# Side-chain swaps in a nanobody designed against a UBA domain-containing protein

The starting design was a 121-residue nanobody modelled against a largely helical surface of a UBA domain-containing protein.

Target sequence: MKALILSYLVACDHLCQLGYVMAEVEEALEMFQNCETKAEEFLHLLSQFNEMGFQQNTIKEVLLVHENHRERALEELMMRVA

Starting nanobody: EVQLVESGGGVVQPGGSLRLSCAASGFGYRDYWNYWYRQAAGIERELIARIDEDGEIKYVDSVKGRFTISRDNSENTMYLQMNSLRAEDTGLYYCAKVLEDERTGPLKVIWGQGTLVTVSS

Numbering runs sequentially along each chain, and residues belong to the nanobody unless marked as the target's. Tyr35, Val98, Val109 and Trp111 surrounded target Met78, whose backbone accepted a hydrogen bond from Tyr37. Val109 also reached target Met52, while Trp33 and Leu107 lay against target Leu74. Tyr32 hydrogen-bonded to target Glu71, Arg50 formed a salt bridge with target Glu75, and framework residues covered target Met79, Val81 and Ala82. All structures were computed, and every statement about binding is a prediction from a modelled interface, not a measurement.

## 1. Positions 53 and 106

Arginine in place of both Glu53 and Pro106 left predicted affinity essentially unchanged. Neither original residue had contributed much contact, whereas Arg53 formed a salt bridge with target Glu71 and Arg106 with target Glu51. The cost of shedding water may have offset these pairings. The starting design was retained.

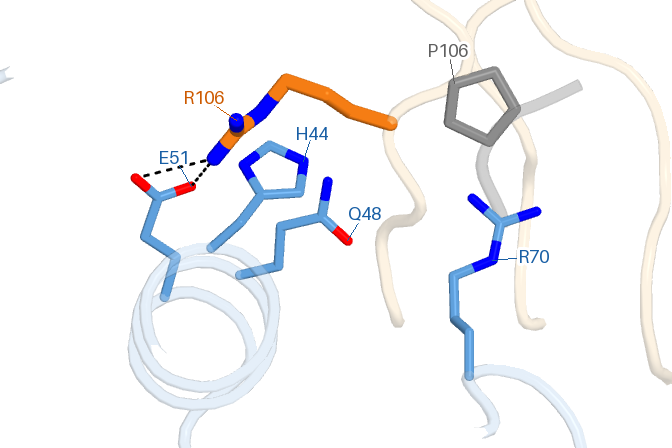
Arginine (orange) in place of Pro106 (gray), with target His44, Gln48, Glu51 and Arg70 (blue). These views use one predicted model apiece and draw its polar contacts as dashes; some don't hold up in repeat predictions, and the text doesn't count them.

## 2. Positions 107 and 109

With tryptophan in place of Leu107 and phenylalanine in place of Val109, predicted affinity fell sharply. The original CDR3 pair had covered target Leu74, Met52 and Met78. The mutant could not be placed reliably, so crowding by the larger rings was only a possible explanation.

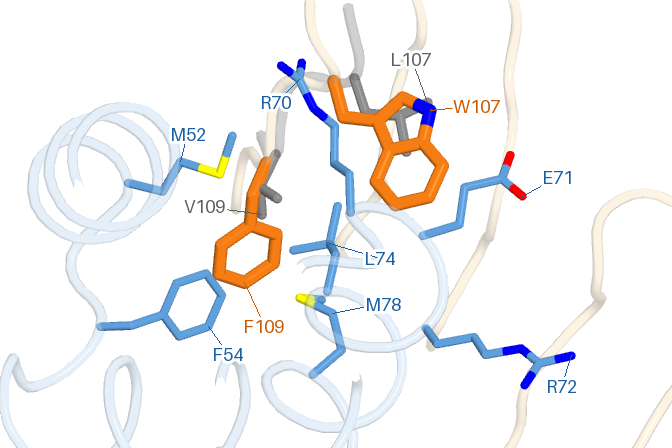
Tryptophan in place of Leu107 and phenylalanine in place of Val109, overlaid on the earlier pose near target Met52, Leu74 and Met78.

## 3. Positions 54 and 106

A mutant with tyrosine in place of Asp54 and glutamate in place of Pro106 was predicted to bind better. Before and after, position 54 lacked stable contact and position 106 only grazed target Arg70. The Gly105 backbone gained a hydrogen bond to that arginine, while Tyr32 lost its bond to target Glu71. Removing proline may have relaxed CDR3, although neither swap was tested alone. Both were carried forward.

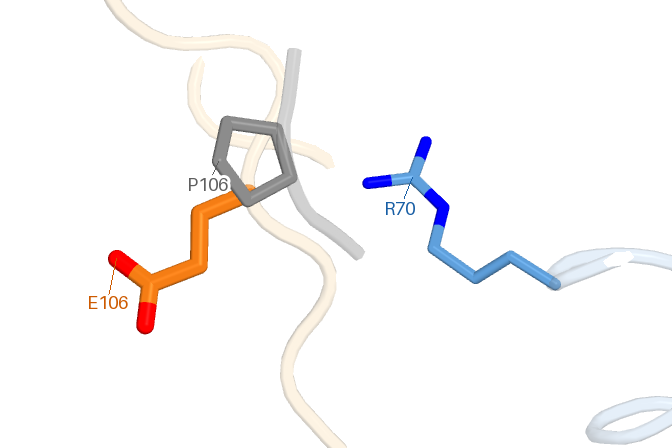
Glutamate in place of Pro106, with target Arg70.

## 4. Positions 105 and 107

Glutamate in place of Gly105 and arginine in place of Leu107 put predicted affinity far below that of the best design so far. Gly105 had bonded to target Arg70, and Leu107 had rested against target Arg70 and Leu74. No dependable pose emerged; lost glycine flexibility or repulsion between arginines may have contributed.

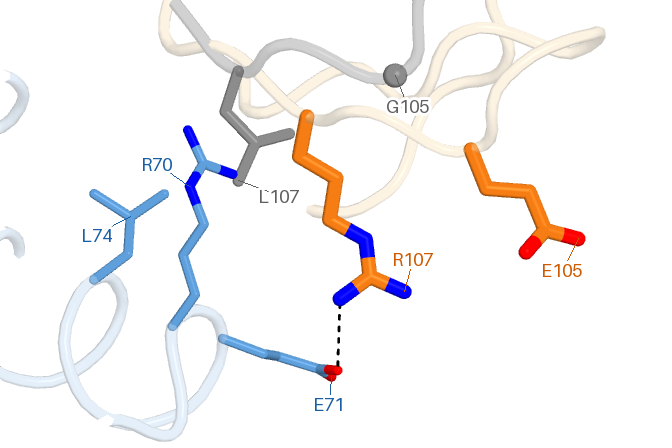
Glutamate in place of Gly105 and arginine in place of Leu107, with target Arg70, Glu71 and Leu74.

## 5. Positions 33 and 109

Methionine in place of Trp33 and alanine in place of Val109 caused a large fall in predicted affinity. Trp33 had spanned target Glu71, Leu74 and Glu75, and Val109 had met target Met52, Phe54 and Met78. Smaller side chains plausibly covered these surfaces poorly, but the new arrangement was uncertain.

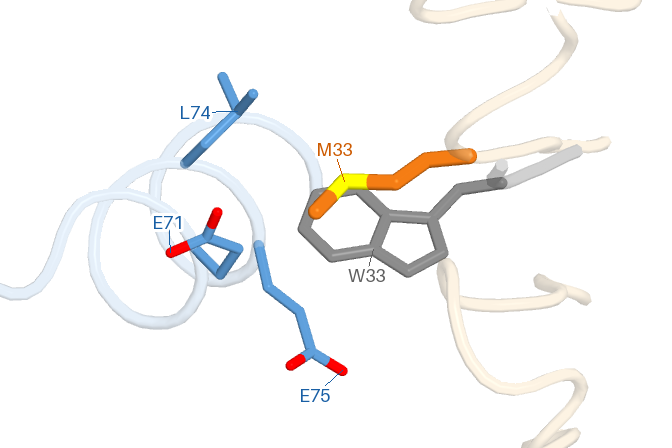
Methionine in place of Trp33, with target Glu71, Leu74 and Glu75.

## 6. Positions 33 and 100

With arginine in place of Trp33 and leucine in place of Glu100, predicted affinity rose. Arg33 preserved contact with target Leu74 and added a salt bridge to target Glu75, its hydrocarbon stem and charged tip suiting this mixed surface. Position 100 remained without stable contact. Tyr32 regained its bond to target Glu71, Glu106 met target Gln48, and Leu107 left target Leu74 while its backbone bonded to that glutamine. Arg33 offered a plausible explanation, though its effect was not isolated. Both swaps were kept.

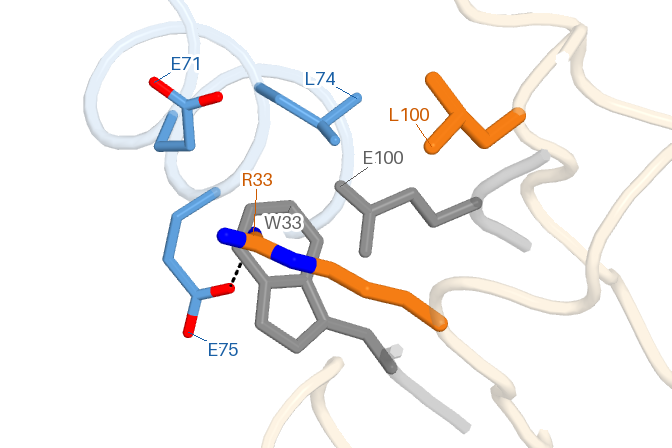
Arginine in place of Trp33 and leucine in place of Glu100, with target Glu71, Leu74 and Glu75.

## 7. Positions 53 and 109

The mutant carrying arginine in place of Glu53 and alanine in place of Val109 was predicted to bind far worse. Glu53 had only brushed target Glu71, whereas Val109 had rested on target Met52. The new pose was unreliable, but Arg53 had been tolerated in mutant 1, suggesting that alanine was too small.

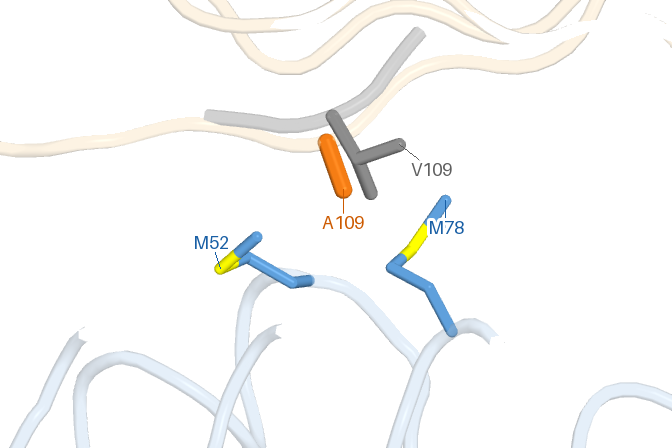
Alanine in place of Val109, overlaid on the earlier pose with target Met52 and Met78.

## 8. Positions 35 and 98

Phenylalanine in place of Tyr35, together with lysine in place of Val98, lowered predicted affinity steeply. Tyr35 had contacted target Met78, and Val98 target Leu74. Burying a charge there seemed more disruptive than removing a hydroxyl, although no trustworthy pose was available to support this.

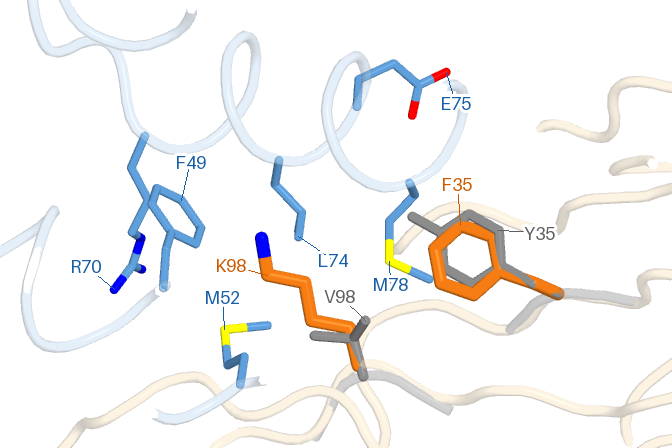
Phenylalanine in place of Tyr35 and lysine in place of Val98, overlaid on the earlier pose near target Met52, Leu74 and Met78.

## 9. Positions 33 and 107

With tyrosine in place of both Arg33 and Leu107, predicted affinity fell. Tyr33 touched target Glu75 but could not form the salt bridge. Tyr107 gained target Leu74 and a hydrogen bond to target Glu71, giving up target Met52 and the backbone bond to target Gln48. Tyr32 also lost its hydrogen bond. The new contacts apparently did not repay these losses.

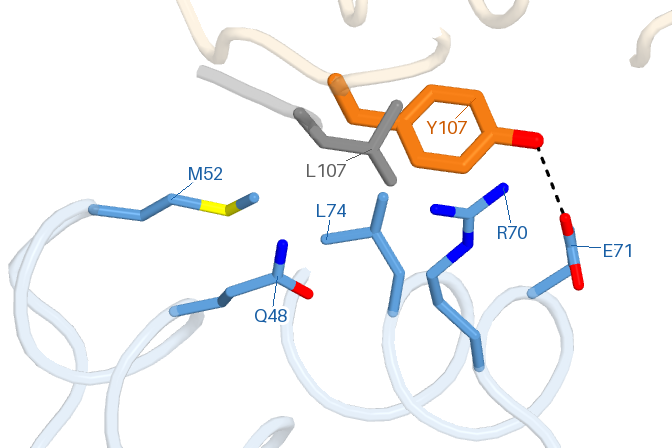
Tyrosine in place of Leu107, with target Gln48, Met52, Arg70, Glu71 and Leu74.

## 10. Positions 53 and 106

Arginine in place of Glu53 and proline in place of Glu106 gave a mutant predicted to bind much worse. Glu106 had lain against target Gln48, and the mutant had no convincing pose. Both incoming residues had been tolerated separately in earlier designs, so the contacts did not readily explain the fall.

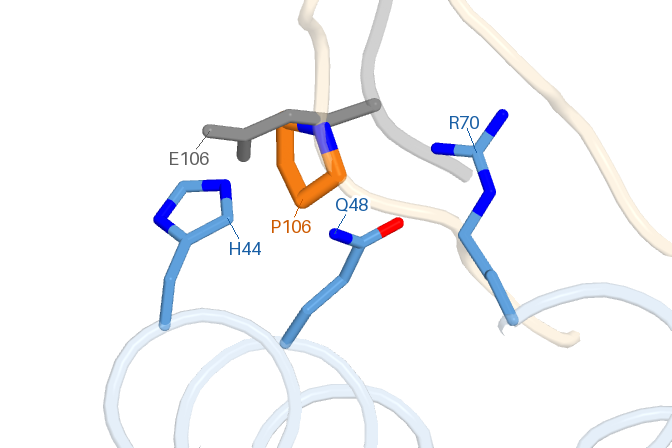
Proline in place of Glu106, overlaid on the earlier pose with target His44, Gln48 and Arg70.

## 11. Position 109

Leucine in place of Val109 raised predicted affinity. In the best design so far, valine had reached only target Met52; leucine also reached target Phe54 and Met78, and Val98 gained contact with target Met52. The longer aliphatic chain probably filled this hydrophobic patch more completely. This single swap was carried forward.

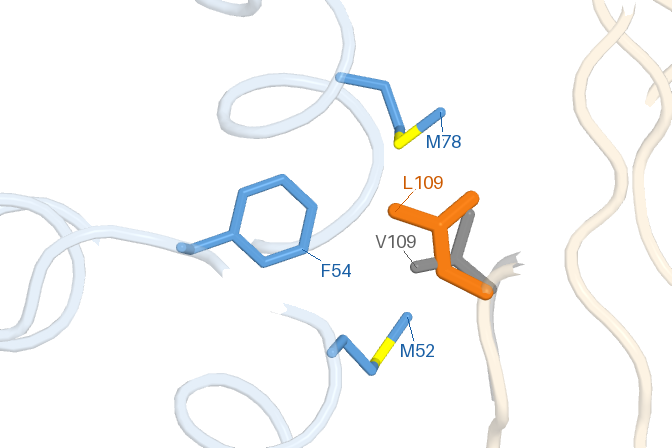
Leucine in place of Val109, with target Met52, Phe54 and Met78.

## 12. Position 32

With arginine in place of Tyr32, the nanobody was predicted to bind worse. The hydrogen bond to target Glu71 disappeared, and the new positive charge sat near target Arg70. That loss and the repulsion probably outweighed a new bond between Glu106 and target His44.

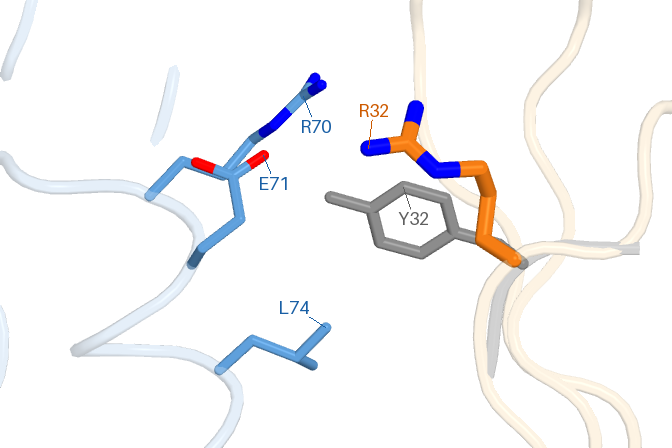
Arginine in place of Tyr32, with target Arg70, Glu71 and Leu74.

## 13. Positions 107 and 108

Histidine in place of Leu107 and isoleucine in place of Lys108 greatly reduced predicted affinity. Leu107 had contacted target Met52 and Arg70 and bonded through its backbone to target Gln48; Lys108 had merely skimmed target Met52. The more polar histidine may have fitted poorly, but the mutant's placement remained unresolved.

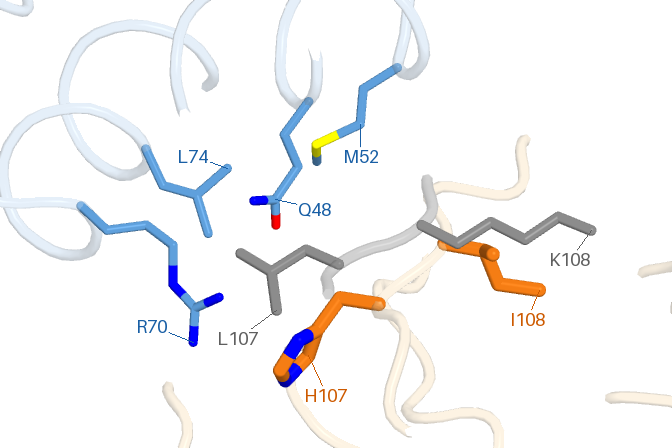
Histidine in place of Leu107 and isoleucine in place of Lys108, overlaid on the earlier pose near target Gln48, Met52 and Arg70.

## 14. Positions 35 and 50

With asparagine in place of both Tyr35 and Arg50, predicted affinity fell. Asn35 scarcely reached target Met78, which the ring had covered, and Asn50 lost the salt bridge to target Glu75. Added packing by Tyr32, Arg33 and Val98 apparently did not compensate.

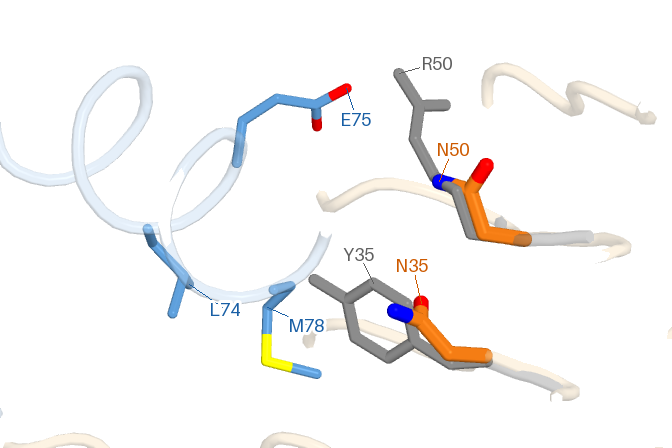
Asparagine in place of Tyr35 and Arg50, with target Leu74, Glu75 and Met78.

## 15. Positions 50 and 98

The mutant with proline in place of Arg50 and isoleucine in place of Val98 was predicted to bind worse. Ile98 kept valine's contacts, while position 50 exchanged its salt bridge to target Glu75 for contact with target Met79. Tyr35 gained a hydrogen bond to target Glu75, but Arg33, Gly105 and Glu106 each lost an interaction. As in mutant 14, the missing charge pair was a likely contributor.

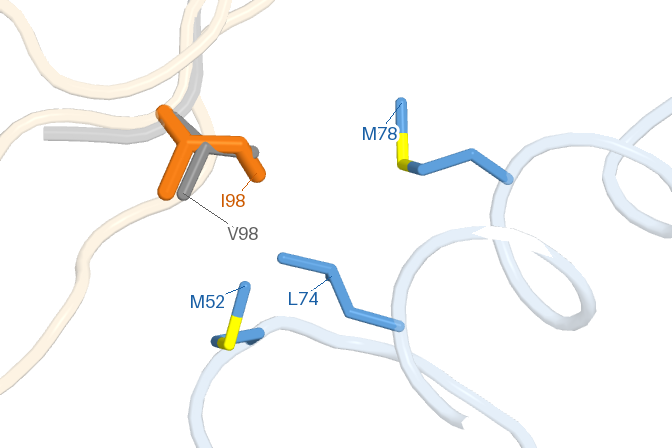
Isoleucine in place of Val98, with target Met52, Leu74 and Met78.

## 16. Positions 33 and 107

Tyrosine in place of Arg33 and valine in place of Leu107 lowered predicted affinity. Val107 preserved leucine's contacts, although Val98 lost target Met52. Tyr33 stayed against target Leu74 but lacked arginine's salt bridge to target Glu75 and its hydrogen bond to the backbone of target Glu71. Together with mutant 9, this suggested that Arg33 mattered.

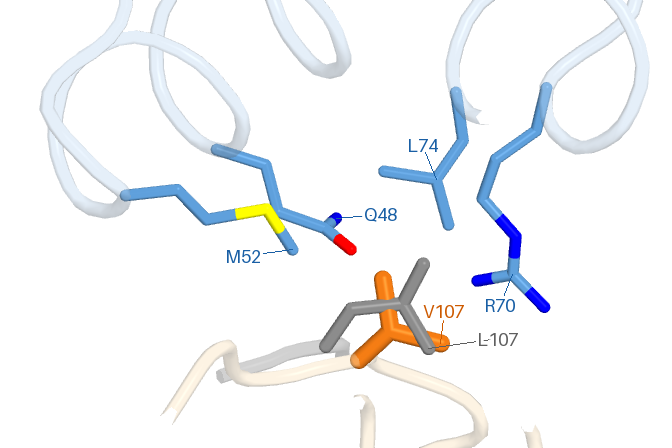
Valine in place of Leu107, with target Gln48, Met52, Arg70 and Leu74.

## 17. Positions 101 and 106

With serine in place of Asp101 and arginine in place of Glu106, predicted affinity stayed about level. Position 101 made no lasting contact in either form. Arg106 turned a like-charge approach to target Glu51 into a salt bridge, keeping contact with target Gln48 but not target His44. As in mutant 1, this pairing brought no evident gain, and the swaps were not kept.

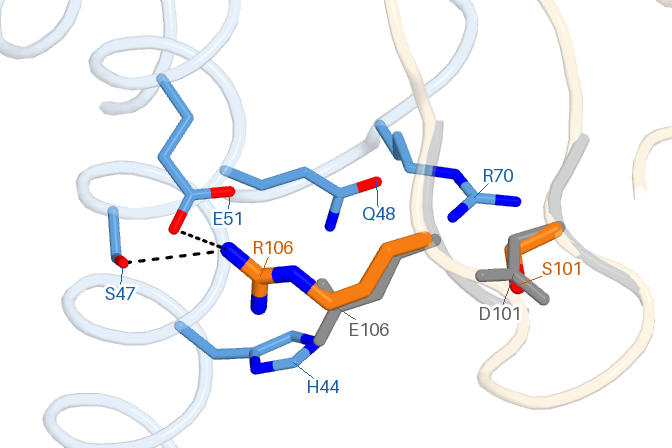
Serine in place of Asp101 and arginine in place of Glu106, with target His44, Gln48 and Glu51.

## The final design and what the predictions favored

Mutant 11 was the best overall and was predicted to bind far better than the start, with a confidently modelled interface. It carried the new residues Arg33, Tyr54, Leu100, Glu106 and Leu109.

Final nanobody: EVQLVESGGGVVQPGGSLRLSCAASGFGYRDYRNYWYRQAAGIERELIARIDEYGEIKYVDSVKGRFTISRDNSENTMYLQMNSLRAEDTGLYYCAKVLLDERTGELKLIWGQGTLVTVSS

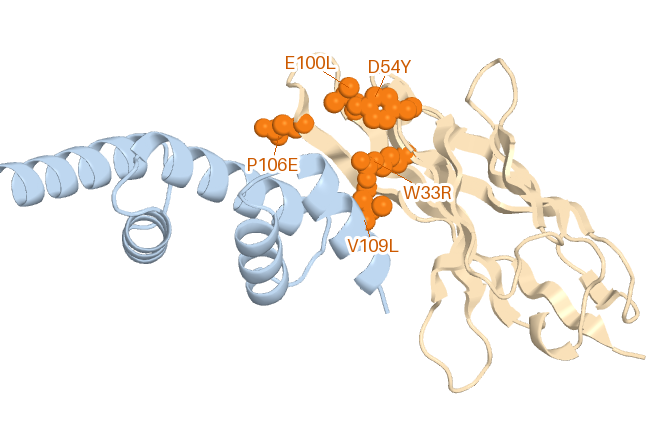
The final complex, with the target pale blue, the nanobody pale orange and side chains differing from the start as orange spheres.

The predictions favored hydrophobic coverage of target Met52, Phe54, Leu74 and Met78, using medium-sized aliphatic side chains at positions 98, 107 and 109 and the Tyr35 ring. Leucine at 109 was the only improvement isolated by a single swap. Tyr37, Arg45, Leu47 and Trp111 covered the target's C-terminal end but were never varied.

At the polar edge, the models favored arginines at 33 and 50 facing target Glu75, Tyr32 bonding to target Glu71, and a CDR3 backbone able to bond to target Gln48 and Arg70. Position 106 accepted either charge. The predictions disfavored arginine at 32 and, on the less direct evidence of paired swaps, alanine or phenylalanine at 109, rings or positive charge at 107, lysine at 98, glutamate at 105, and the loss of either arginine paired with target Glu75.